Side-chain swaps in a nanobody designed against a YlxP-like protein

The target was a YlxP-like protein from Bacillales, possibly a single domain of it, with this sequence: MIGAVHCECLIYQAQSLKEKRAVLKSITARLKQKLNVSAAEMDYQNLWQRTAISVVTINQEKSIVEKELQAALDMIDQMPEIERTVTEYEWL

Its binding site consisted mainly of loops and strands. The starting binder was a nanobody (VHH) with this sequence: DVQLVESGGGLVQPGGSLRLSCAASGFTISDYAVGWFRQAPGKEREFIGGIFASKGSTYYAVSVKGRFTISRDNSKNTLYLQMNSLRPEDTAVYYCAAIDPYRRSDDGNDFYWGQGTLVTVSS

Residues were numbered sequentially along each chain, without an antibody numbering scheme. All structures and effects on binding were computed rather than measured.

In the starting complex, target Tyr12 lay among residues from the binder's framework and its CDR1 and CDR3 loops. CDR3 also ran along target Trp48, Gln49 and Arg50, while CDR2 met target Glu83. Each candidate carried one swap in the template, meaning the best design up to that point.

For the Phe111Gln candidate, predicted binding strength fell sharply. Phe111, in CDR3, had rested against target Tyr12 and Gln49, and with glutamine there the binder could not be placed reliably. A polar amide was probably a poor substitute for the hydrophobic ring.

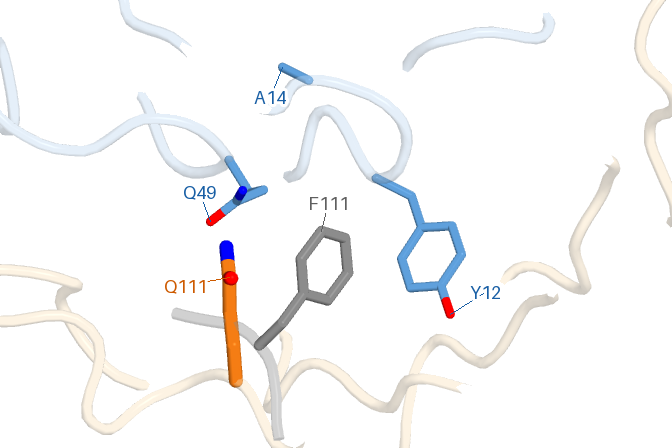
Phe111Gln is overlaid on the template's pose, with the old side chain in gray, the new one in orange and target Tyr12, Ala14 and Gln49 in blue. The close-ups each come from a single predicted structure, whose polar contacts are dashed; the text counts only contacts that most of the models share.

Compared with the template, the Tyr59Arg candidate was predicted to be the weaker binder. The CDR2 tyrosine had lain against target Pro80, whereas the variant's binding mode was uncertain. Aromatic rings stack well on proline, and a flexible, charged arginine may have served less well.

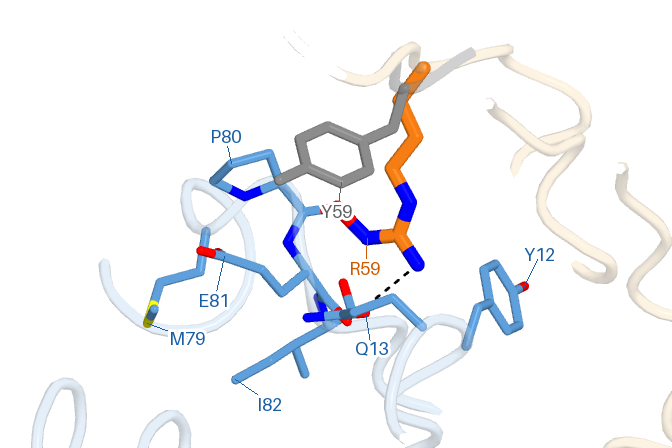
Tyr59Arg is shown with target Tyr12, Gln13 and Met79 through Ile82.

Relative to the template, Arg103Glu weakened the modelled association with the target. This CDR3 residue had hydrogen-bonded to target Arg50 through its backbone, which glutamate could in principle also do. No dependable complex emerged for the variant, and the contacts did not explain the loss.

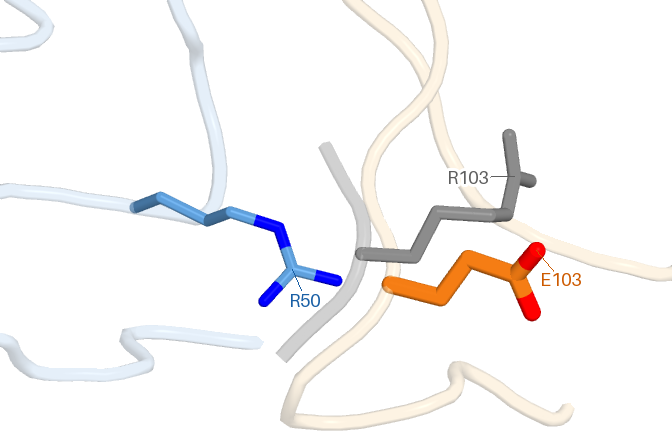
Arg103Glu is shown with target Arg50.

When Phe111Asn was examined, predicted binding was greatly diminished. As with glutamine, an amide replaced the ring that met target Tyr12 and Gln49, and the binder's position became uncertain. Together, these swaps suggested that the position needed a nonpolar side chain.

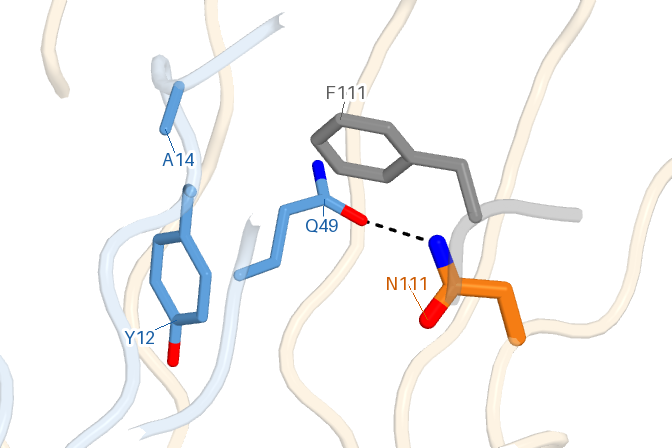
Phe111Asn is shown with target Tyr12, Ala14 and Gln49.

With Ala33Val, the computed strength of binding declined. The CDR1 alanine had touched target Tyr12, and the valine's contacts could not be established. Its extra methyl groups may have crowded the tyrosine.

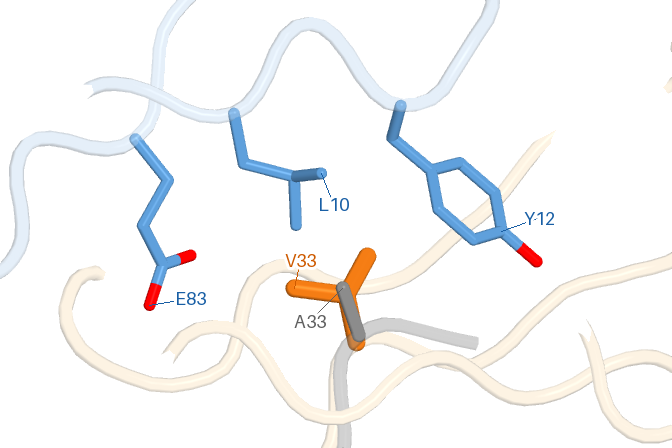
Ala33Val is shown with target Leu10, Tyr12 and Glu83.

Against the template, the Ile99Met candidate was expected to bind far more weakly. Ile99, in CDR3, had nestled against target Leu10, Tyr12 and Gln49, but methionine yielded no trustworthy arrangement. Both residues are hydrophobic, so the loss probably reflected shape, methionine being longer, unbranched and more flexible.

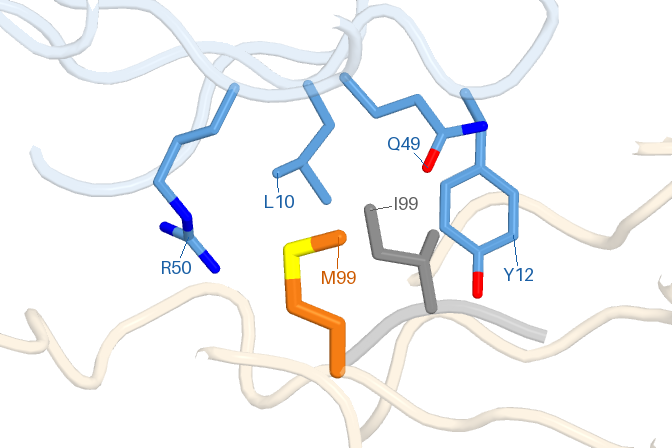
Ile99Met is shown with target Leu10, Tyr12, Gln49 and Arg50.

Asn109Gly weakened the predicted association relative to the template. The asparagine had leaned on target Trp48, and the glycine variant's placement was unclear. Removing the side chain may have both cost that contact and loosened CDR3.

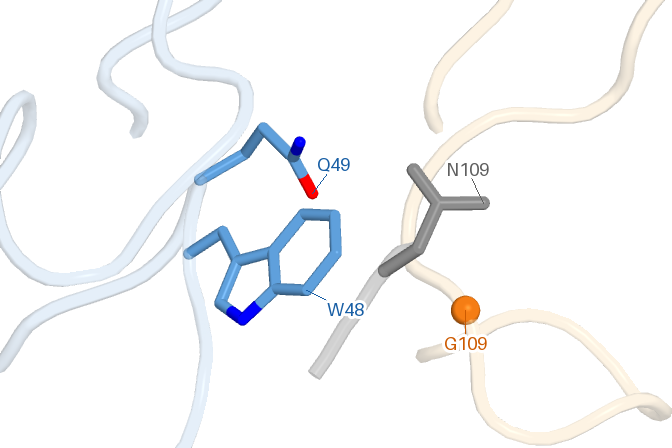
Asn109Gly is overlaid on the template's pose beside target Trp48 and Gln49.

Ala97Glu was examined next, and it diminished computed binding. The backbone of Ala97, at the base of CDR3, had formed a hydrogen bond with target Tyr12. The variant gave no reliable geometry, but a long, charged side chain was plausibly hard to accommodate so near that ring.

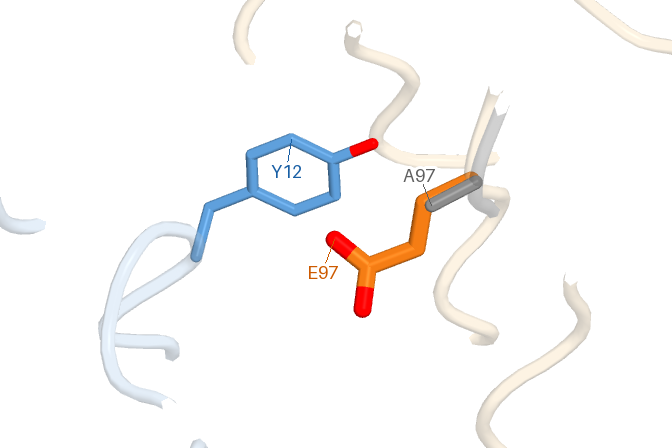
Ala97Glu is overlaid on the template's pose beside target Tyr12.

For the Ala97Gly candidate, predicted binding strength also dropped. Whether the backbone bond to target Tyr12 survived was unknown, because the modelled complex was doubtful. Glycine could hardly have caused crowding, so the alanine methyl may have filled a small space or steadied the backbone.

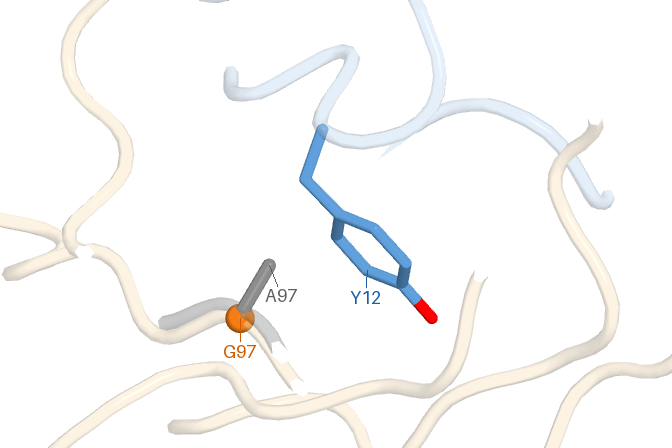
Ala97Gly is shown with target Tyr12.

Versus the template, still the starting design, the Phe111Leu candidate was predicted to be the stronger binder. Leucine kept the contact with target Gln49 but gave up that with Tyr12. Elsewhere, binder Phe37 gained packing against target Gln13, and binder Ile99 against target Arg50. Unlike the amides, leucine preserved hydrophobic character, and being smaller than phenylalanine it may have let its neighbors settle closer. This candidate became the template.

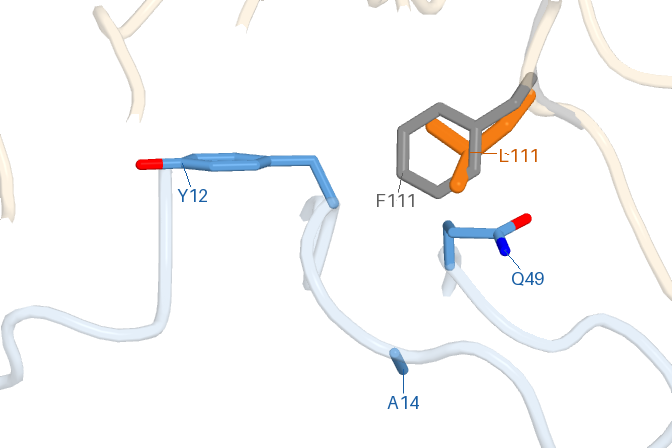
Phe111Leu is shown with target Tyr12, Ala14 and Gln49.

Relative to the new template, Phe52Val weakened the computed association. The CDR2 phenylalanine had spanned target Tyr12, Ile82 and Glu83, and valine no longer reached Ile82. New packing of binder Ser54 against target Glu83, and of binder Tyr59 against target Tyr12, apparently did not make up for the missing ring.

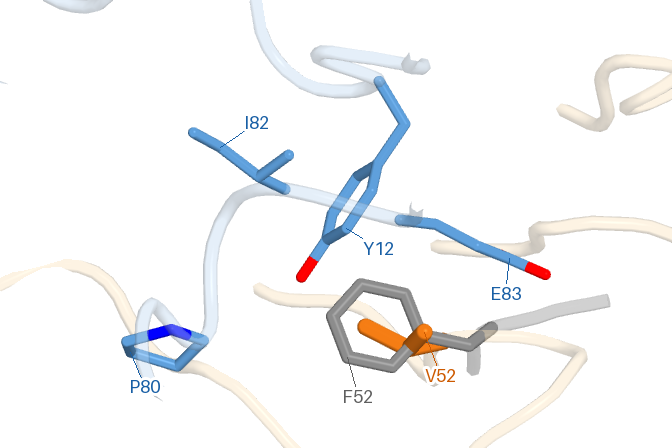
Phe52Val is shown with target Tyr12, Pro80, Ile82 and Glu83.

When Ser54Lys was tested, predicted binding was essentially unaffected. This CDR2 position kept its backbone hydrogen bond to target Glu83 but lost the one made by the serine hydroxyl. Lysine instead lay along target Thr85 and bonded to its backbone. The exchange seemed roughly even, and the swap was not kept.

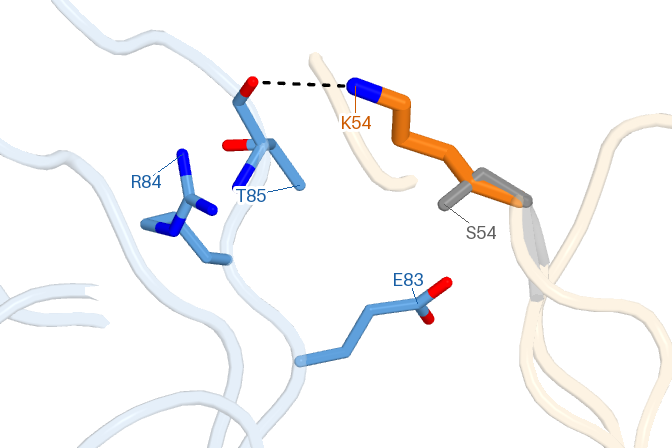
Ser54Lys is shown with target Glu83, Arg84 and Thr85.

For the Arg104Tyr candidate, modelled binding strength stayed about level. In this CDR3 position, tyrosine covered target Tyr44, Leu47 and Arg50 as arginine had, suggesting that a large packing surface mattered more than a positive charge. The template retained arginine.

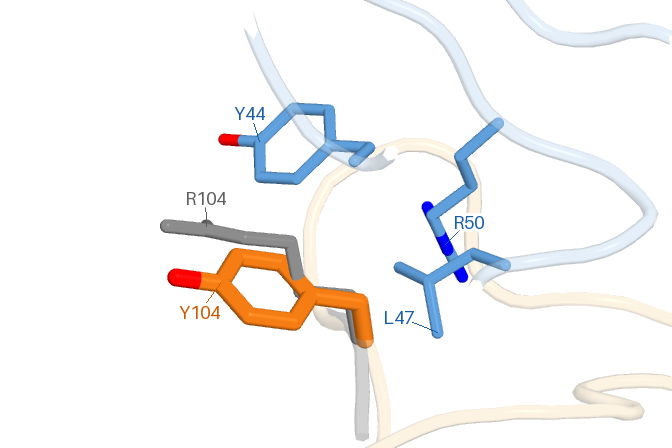
Arg104Tyr is shown with target Tyr44, Leu47 and Arg50.

Compared with the template, the Phe52Ile candidate was expected to be the weaker binder. Isoleucine touched target Glu83 but missed Tyr12 and Ile82, and binder Arg45 lost a hydrogen bond to target Gln15. As with valine, a branched aliphatic group seemed unable to match the reach of the flat ring.

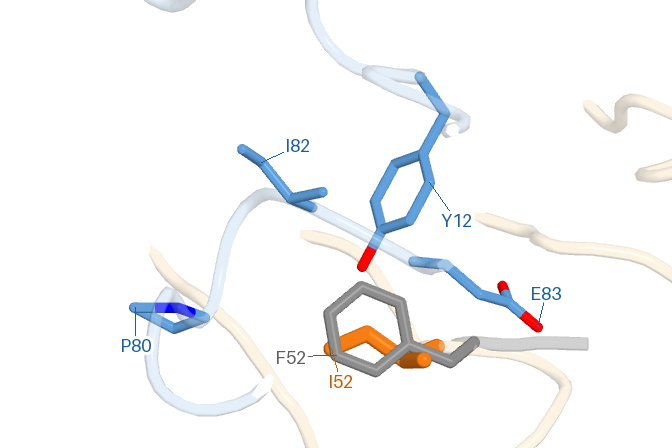
Phe52Ile is shown with target Tyr12, Pro80, Ile82 and Glu83.

Relative to the template, Ile99Leu greatly strengthened the predicted association. Leucine stayed against target Leu10 and Gln49 and traded contact with Arg50 for Tyr12. Binder Asp110 took up packing against target Arg50, while binder Tyr102 lost contact with target Thr85. Moving the branch one carbon outward probably improved the fit against Tyr12 without the flexibility of methionine. The swap joined Phe111Leu in the template.

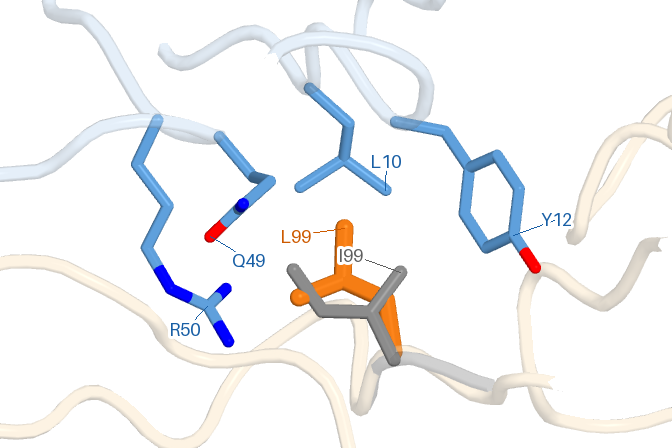
Ile99Leu is shown with target Leu10, Tyr12, Gln49 and Arg50.

Ala97Val was examined in this template, and it severely diminished predicted binding. Alanine had still supplied its backbone bond to target Tyr12, whereas valine left the binder without a well-defined position. Taken with glutamate and glycine, this pointed to a space suited to a methyl group and little more.

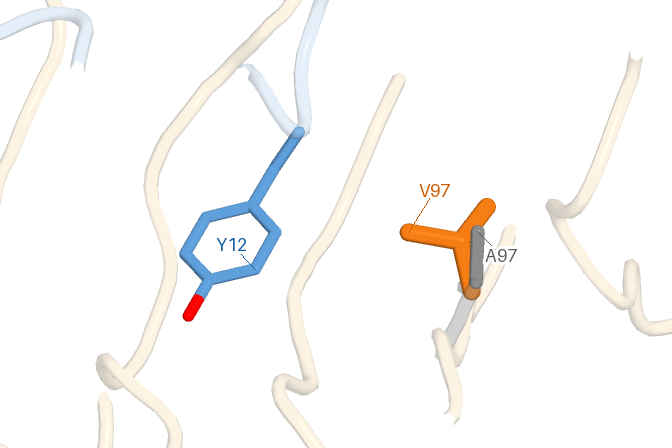
Ala97Val is shown with target Tyr12.

For the Asp106Pro candidate, computed binding strength fell steeply. The CDR3 aspartate had only grazed target Leu47, and proline made no lasting contact. However, binder Gly108 lost its main-chain hydrogen bond with target Asn46, and binder Phe37 and Tyr102 came away from target Gln13 and Val86, respectively. Binder Lys55 gained a backbone bond to target Glu83, and binder Arg104 a salt bridge to target Glu8, evidently without compensating. Proline's rigid backbone may have reshaped the loop.

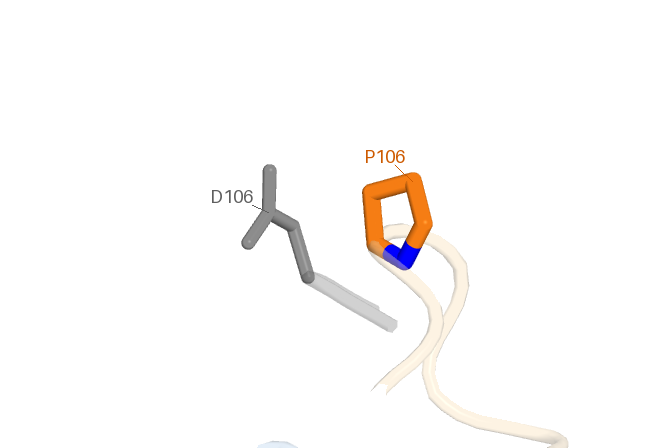
Asp106Pro is shown with no target residue near enough to be drawn.

Versus the template, the Arg104Glu candidate was predicted to be much the weaker binder. Glutamate still met target Leu47 and Arg50 but not Tyr44. Binder Tyr102 also lost its contact with target Val86, and binder Gly108 its bond with target Asn46. Although its charge complemented target Arg50, glutamate probably lacked the size that let arginine and tyrosine cover this patch.

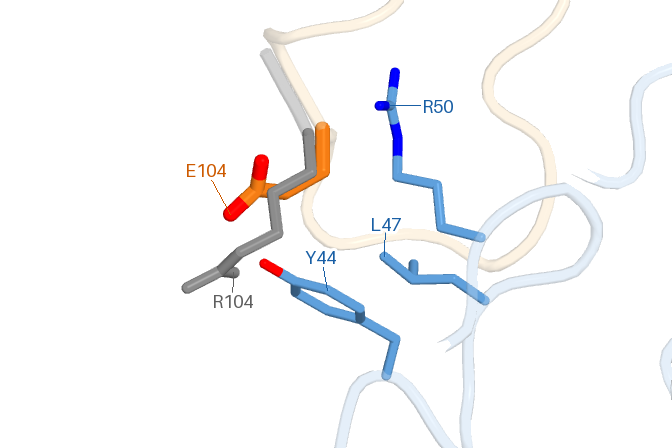
Arg104Glu is shown with target Tyr44, Leu47 and Arg50.

The best design overall combined Ile99Leu and Phe111Leu. It had a confidently modelled interface and was predicted to bind far more strongly than the starting nanobody. Its sequence was: DVQLVESGGGLVQPGGSLRLSCAASGFTISDYAVGWFRQAPGKEREFIGGIFASKGSTYYAVSVKGRFTISRDNSKNTLYLQMNSLRPEDTAVYYCAALDPYRRSDDGNDLYWGQGTLVTVSS

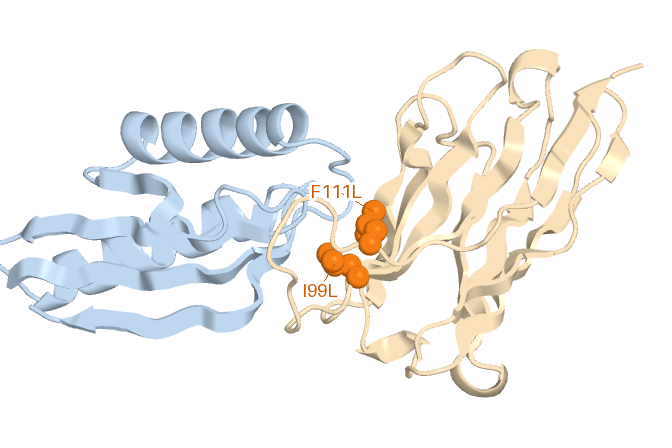
The final complex is shown with the target in pale blue, the binder in pale orange and the Ile99Leu and Phe111Leu side chains as orange spheres.

Overall, the predictions favored a close, hydrophobic fit around target Tyr12 and Gln49. In the binder, this meant leucine at positions 99 and 111, both touching those residues in the final complex, and alanine at 33 and 97. Framework Phe37, Arg45 and Phe47, which were never varied, also held the target loop bearing Tyr12. Aromatic rings were preferred at binder positions 52 and 59, and either serine or lysine served as a hydrogen-bond donor at 54. Along CDR3, where Asp110 formed a salt bridge with target Arg50, the predictions favored keeping Arg103 and Asn109, with a large side chain such as arginine or tyrosine at 104. They disfavored amides at 111, methionine at 99, added bulk at 33 or 97, valine or isoleucine at 52, arginine at 59, glutamate at 103 or 104, glycine at 97 or 109, and proline at 106.